The binder covers a largely helical surface of DndE, a DNA sulfur modification protein from Halomonas. Valines and a phenylalanine form a nonpolar patch there, bordered by glutamates and other polar residues.

The target sequence, which may be one domain of the protein, is: MLTDRKFSLTKKTEDRLKRAKQASGQSINQLANENFFLSLEKNFKVRLENLERPTMGTIKLDKSTWLGECQVVVEVALKNLYPSASPDEAAILWALHVESGI

The starting binder is an antibody Fv: VH: DVKLVESGGGLVKLGGSLKLSCAASGFTFNNYFMSWVRQTPEKRLELVATISSRGRFKYHPDTMKGRFTISRDNAKNTLYLQMSSLKSEDTALYYCARWSSGKYPSFEYWGQGTTLTVSS VL: DVVMTQTPLSLPVSLGDPASISCRSSQSLLYDKGNYLLHWYLQKPGQSPKLLIYKGSNRASGVPDKFSGSGSGTDFTLKISRVEAEDQGVYFCSQFAQLNETFGGGTKLEIK

In silico complex, binder last:
């Protein structure tokens, strides 16, 4: 499952969602959740053997704050897609999924 | 009191289409994931579709993809299931189900169901 | 898909006796420390299903403590300490280790 440590969006995503927050009034975690789910609709998947850490953003939140009521769905989806990922790898994969949806 | 009322079931010919509705009351509808779950004549329970609180995420099992589409209208507190290309195995009692809080993806509340019968 | 296998399919029980229902999954249902994505429902005759136990062992609101869930990994058990007439119906287990939530085939509990 996702790490219990705080984690971030990619820098690219954070910058775009800050602008989208100003336009829509939705919180950054609401926007992140919507883009994560869009990644699932697109059948986005990272090849775990090729996983590289992107430039990360500066906003660090724990998983309960990022995910809210969606926490179990998001963690189940990530475990289904990436059964061998470590908790820290899952946080990077989550960030890449959100990025794919922006 | 949480209340879920399904409607729109009926008798439909093979290959036909039908749209089910579920009217929700007694809770803040747009805070909850919703699902359609059906019960076959053999009494088996099967997930038909799931939709996220804001409707951005929709999941359909492979056997339902392309034929069934879940949707919601949060302004009307209503869940929908658009069904097409109906087959005899789609004959079932269709339940609207509300998830528990987002931390427990269990079906905490169920409606009474609406019956779909697919005839040749 | 995760396959859920319930045993027995039919469970005749004398009034006041304990009952035990087994549910087995084709893969681990572990979510996190001691939490399993395994739920139990009771469907009484003529009614819709009602949530009985969630996350393997937690009783839903209003469920008497005579119902208990246990198990881990792939093997789960629902126990009823003293069966009463109102406990008759079909018991279903379900899983959410995948987005395609699947159910066991049901166990019909009847007073004999």

Heavy-chain residues are marked HC, light-chain residues LC, and target residues carry no prefix; numbering runs sequentially along each chain. Every structure and outcome here is computed, and nothing has been measured. Each variant is built from and compared with the incumbent, the best design so far.

## Variant 1: HC S53F and LC Y31R/Q98N

HC S53 grazes E69, and LC Q98 grazes V76 and N80. LC Y31 packs against M1, V72 and E75 and hydrogen-bonds to E75. Changing all three is expected to reduce affinity sharply. No reliable bound structure emerges, and no single edit can be blamed.

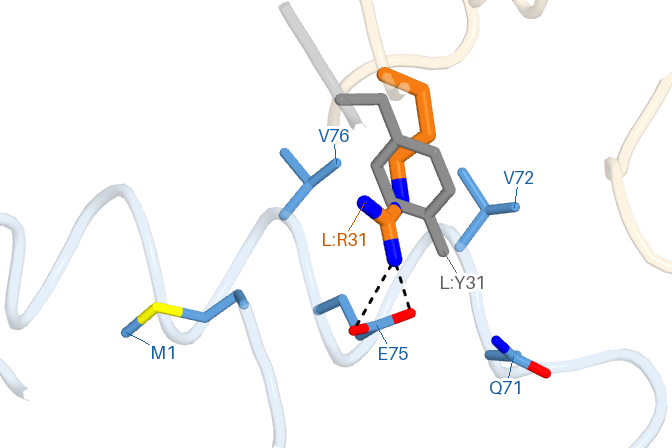
LC Y31R near M1, V72 and E75, with the old side chain in gray, the new one in orange and target residues in blue. Throughout, dashed lines are the polar contacts of just the one model drawn; the text goes by what most predictions agree on, which may be fewer bonds.

## Variant 2: HC F33Y

HC F33, in CDR-H1, rests against F37, C70 and V73. With tyrosine here, the variant scores below the incumbent. The new ring only brushes F37 and C70, and LC F96 loses V76. The added hydroxyl probably fits poorly in these nonpolar surroundings.

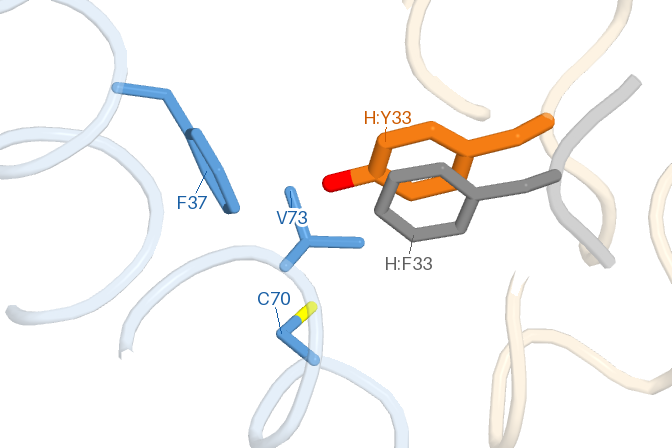
HC F33Y beside F37, C70 and V73.

## Variant 3: LC F96L

The ring of LC F96, in CDR-L3, covers V72, V73 and V76. Leucine is expected to reduce affinity. It retains only a glancing contact with V76, suggesting that a greasy side chain must also be broad enough to span the valines.

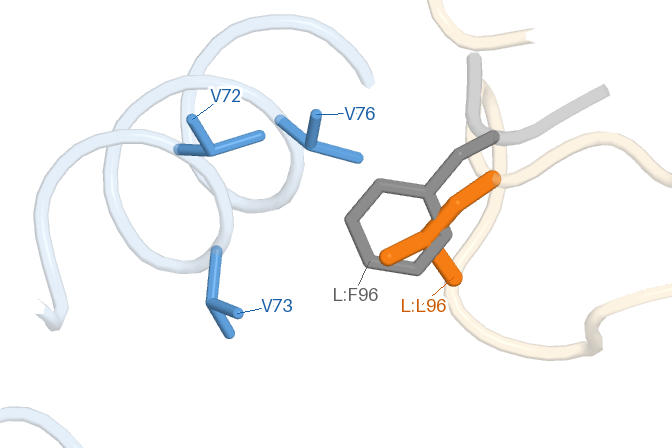
LC F96L with V72, V73 and V76.

## Variant 4: LC L30E

LC L30, in CDR-L1, makes marginal contact with K79. The glutamate variant scores level with the incumbent and is not kept. It hydrogen-bonds to K79 through the backbone but forms no salt bridge, so the new charge seems to contribute little.

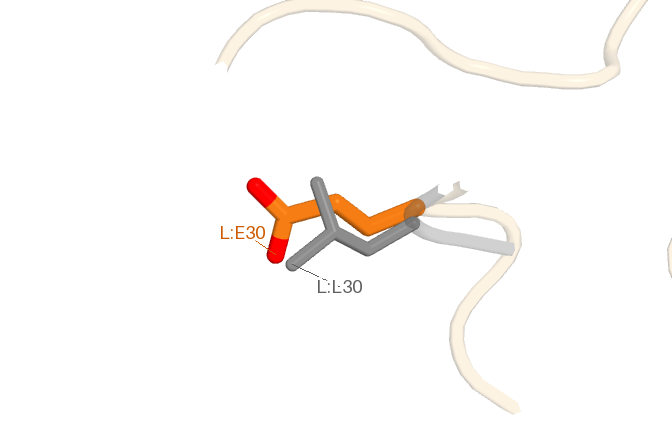
LC L30E, with no target residue close enough to be drawn.

## Variant 5: HC F33H and LC L30G/Y31T

These edits replace the HC ring lying on F37, C70 and V73, the LC leucine near K79, and the LC tyrosine against M1, V72 and E75. The variant scores far below the incumbent. Its docking is too uncertain to assign contacts. Altering two interface aromatics at once is a plausible cause, but the edits are not separated.

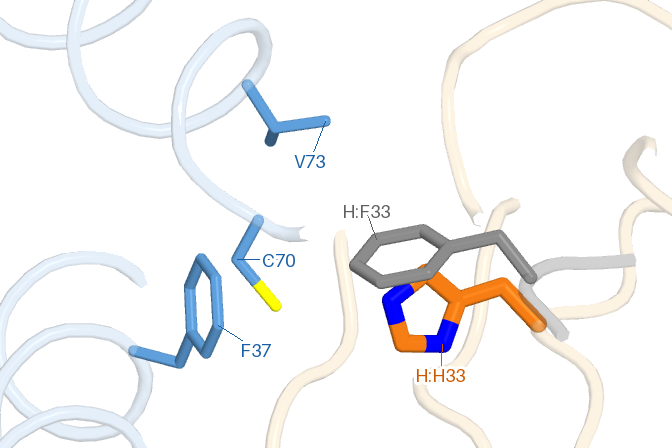
HC F33H beside F37, C70 and V73.

## Variant 6: HC R56S

HC R56, in CDR-H2, packs against E34 and forms a salt bridge with it. Serine is expected to enhance affinity greatly, and this variant becomes the incumbent. HC S56 still touches E34, while both the bridge and a backbone hydrogen bond from LC A97 to N80 disappear. The contacts do not explain the gain. Perhaps holding a long, flexible arginine in place costs more than its salt bridge repays.

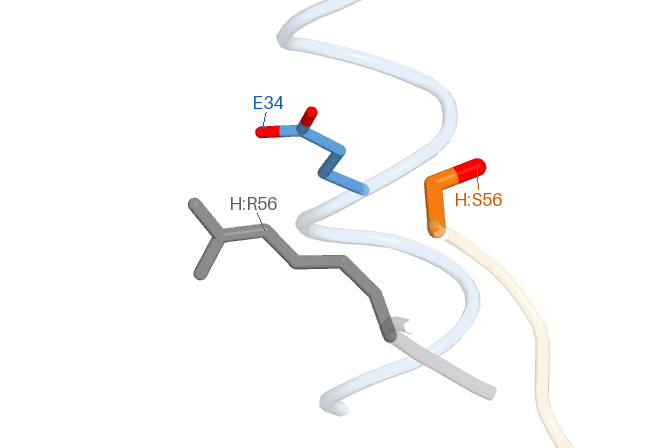
HC R56S next to E34.

## Variant 7: HC S56Y

The newly installed serine, which packs against E34, becomes tyrosine. The result scores below the incumbent. Tyrosine also contacts E34, and HC K103 gains a salt bridge to E69. Since serine outscores both arginine and tyrosine, this position probably favors a small side chain.

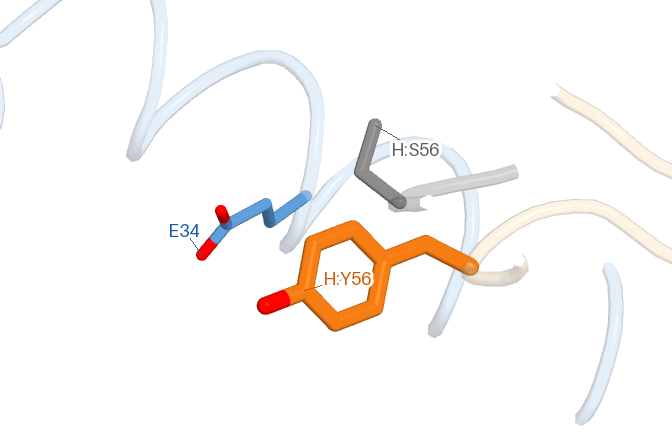
HC S56Y next to E34.

## Variant 8: HC P105G

HC P105, in CDR-H3, leans on V72. Glycine is expected to enhance affinity, and the edit is carried forward. It has no lasting target contact itself, but LC Q98 now packs against N80. Removing proline's backbone constraint may let the two chains settle more comfortably on the target.

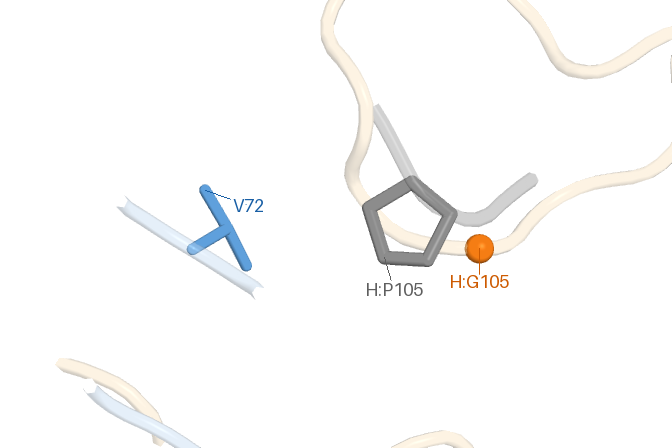
HC P105G near V72.

## Variant 9: HC S52N/G55S/F57Y

Within CDR-H2, HC S52 and HC G55 make no consistent target contact, while HC F57 lies against F37 and V73. The triple variant scores above the incumbent and replaces it.

HC Y57 keeps both contacts, HC N52 brushes E69 and C70, and HC S55 stays off the target. Elsewhere, HC R54 packs against Q30, LC A97 regains its bond to N80, and HC W99 loses its packing on V73. A subtly repositioned loop could account for the gain, which cannot be credited to any one edit.

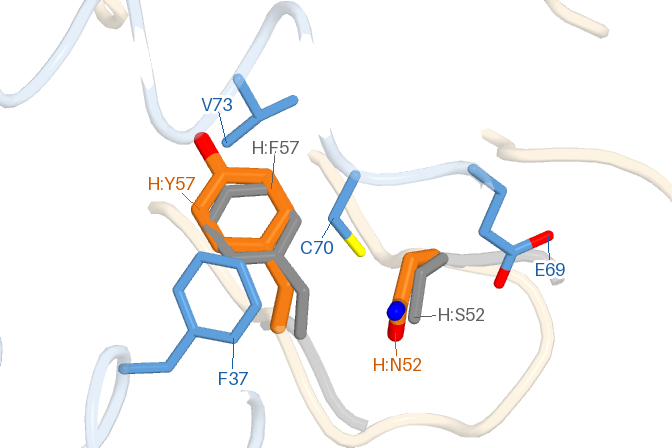
HC F57Y and HC S52N with F37, E69, C70 and V73.

## Variant 10: LC L99P

LC L99, in CDR-L3, nestles against V73, V76 and A77. A proline here is expected to reduce affinity severely. The model finds no dependable binding position. Proline has less reach and restricts the backbone, so it may both remove the packing and distort the loop.

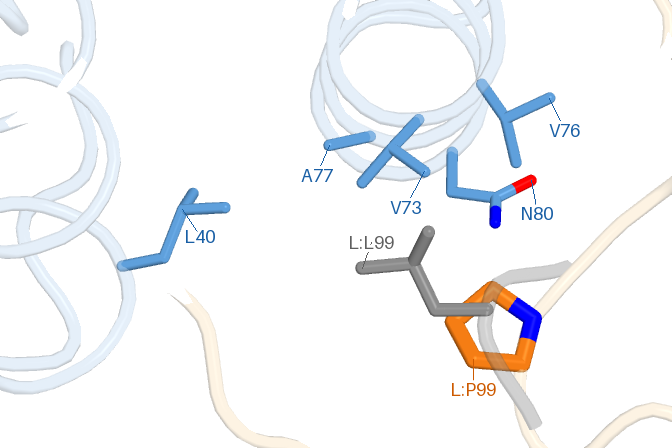
LC L99P with V73, V76, A77 and their neighbors L40 and N80.

## Variant 11: LC Y31N

This time LC Y31, with its packing on M1, V72 and E75 and its hydrogen bond to E75, is changed alone. The variant scores far below the incumbent.

Asparagine holds no stable target contact. LC F96 loses V73, and LC L30 loses a backbone bond to K79 present in the incumbent. New packing by HC F33 and HC W99 on V73, and by LC D32 on M1, does not compensate. Tyrosine probably suits this site because its ring covers nonpolar surface while it also bonds to the glutamate. Its loss may have contributed in variants 1 and 5 too.

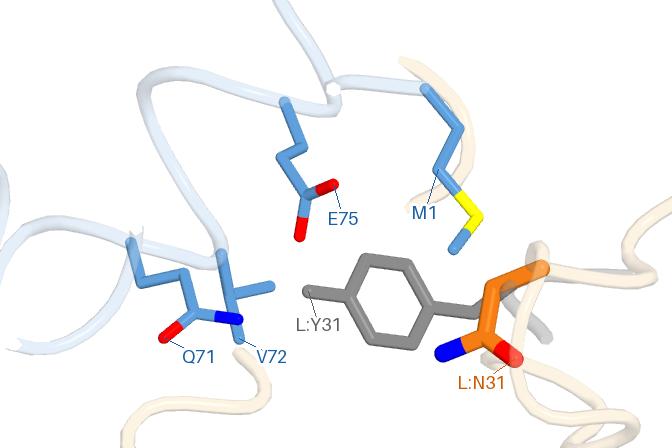
LC Y31N near M1, Q71, V72 and E75.

## Variant 12: LC L37Y

LC L37, in CDR-L1, only skims V72 and V76. Enlarging it to tyrosine is expected to reduce affinity. The ring does pack against both valines, and HC N52 gains a hydrogen bond to E69, but LC F96 loses V73. The added bulk may displace a more valuable neighbor.

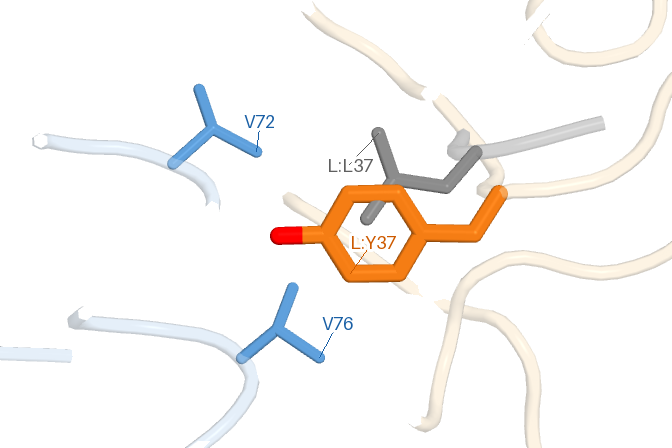
LC L37Y with V72 and V76.

## Variant 13: LC Q98N

This edit shortens the CDR-L3 glutamine that packs against N80. Expected affinity is essentially unchanged, and the incumbent stays. Asparagine preserves the contact, although LC A97 loses its backbone bond to N80. Either amide appears acceptable, making this edit an unlikely culprit in variant 1, though the background differs.

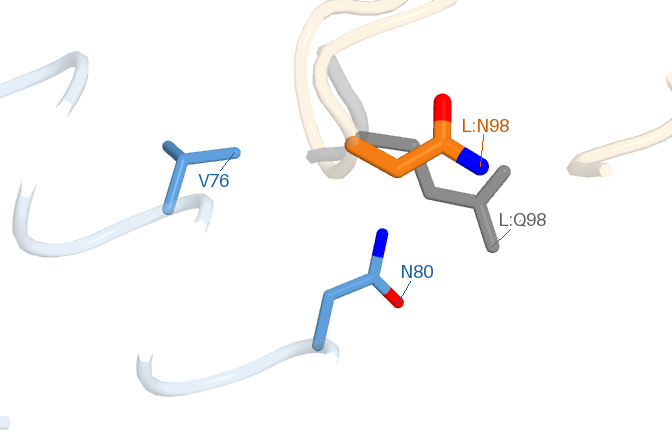
LC Q98N near V76 and N80.

## Variant 14: HC W99F

HC W99, in CDR-H3, now only grazes V73. Phenylalanine scores below the incumbent. The smaller ring packs against V73, as does HC F33, and HC R54 trades Q30 for packing on Q26 and a salt bridge to E34. However, HC Y104 loses V72. Tryptophan may support the shape of CDR-H3 in a way its direct contacts do not reveal.

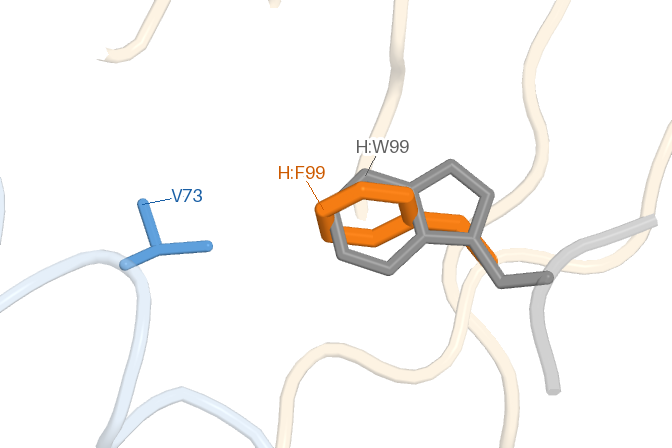
HC W99F beside V73.

## Variant 15: HC R54Q

HC R54, in CDR-H2, rests against Q30. With glutamine, the variant scores about even with the incumbent, which is retained. The new residue leaves Q30 and brushes E69, suggesting that neither the positive charge nor the Q30 contact matters much.

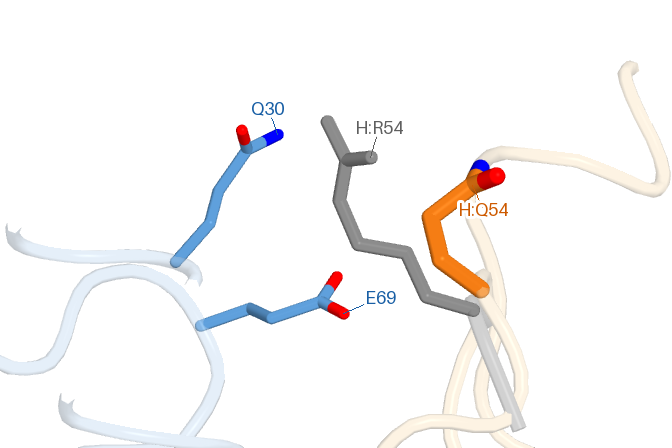
HC R54Q with Q30 and E69.

## What the target favors

The best design overall is variant 9, carrying HC S52N/G55S/R56S/F57Y/P105G and an unchanged light chain. It scores far above the starting design, and its interface is predicted with confidence.

Its sequence is: VH: DVKLVESGGGLVKLGGSLKLSCAASGFTFNNYFMSWVRQTPEKRLELVATINSRSSYKYHPDTMKGRFTISRDNAKNTLYLQMSSLKSEDTALYYCARWSSGKYGSFEYWGQGTTLTVSS VL: DVVMTQTPLSLPVSLGDPASISCRSSQSLLYDKGNYLLHWYLQKPGQSPKLLIYKGSNRASGVPDKFSGSGSGTDFTLKISRVEAEDQGVYFCSQFAQLNETFGGGTKLEIK

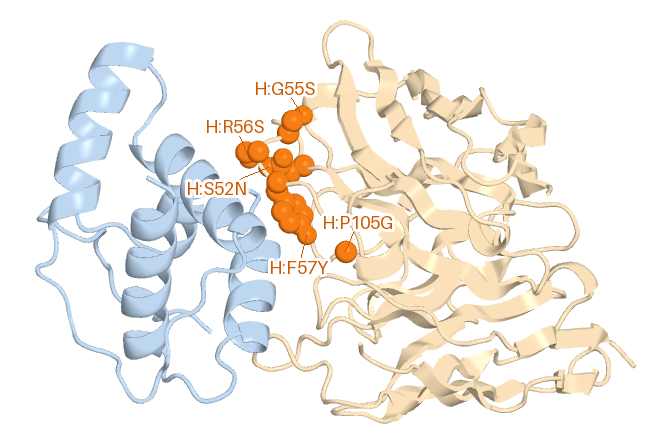
The whole final complex, with the target in pale blue, the binder in pale orange and the side chains that differ from the start as orange spheres.

The predictions favor broad hydrophobic coverage of V72, V73 and V76, supplied by phenylalanine at LC 96 and leucine at LC 99. They strongly favor tyrosine at LC 31, which combines packing on M1 and V72 with a hydrogen bond to E75.

On the heavy chain, they favor phenylalanine at HC 33, here against E69 and C70, and tryptophan at HC 99. Aromatic rings at HC 57, on F37 and V73, and at HC 104, on V72, extend the coverage. Serine is preferred at HC 56 and glycine at HC 105.

Around the polar rim, HC S53 hydrogen-bonds to E69, and backbone bonds link LC L30 to K79 and LC A97 to N80. LC 30, LC 98 and HC 54 each tolerate the polar substitution tested alone.

The models argue against shrinking LC 31, LC 96 or HC 99, adding a hydroxyl at HC 33, placing proline at LC 99, and adding bulk at LC 37 or HC 56. They also give little reason to pursue salt bridges with E34 or E69, since an extra contact alone does not ensure higher predicted affinity.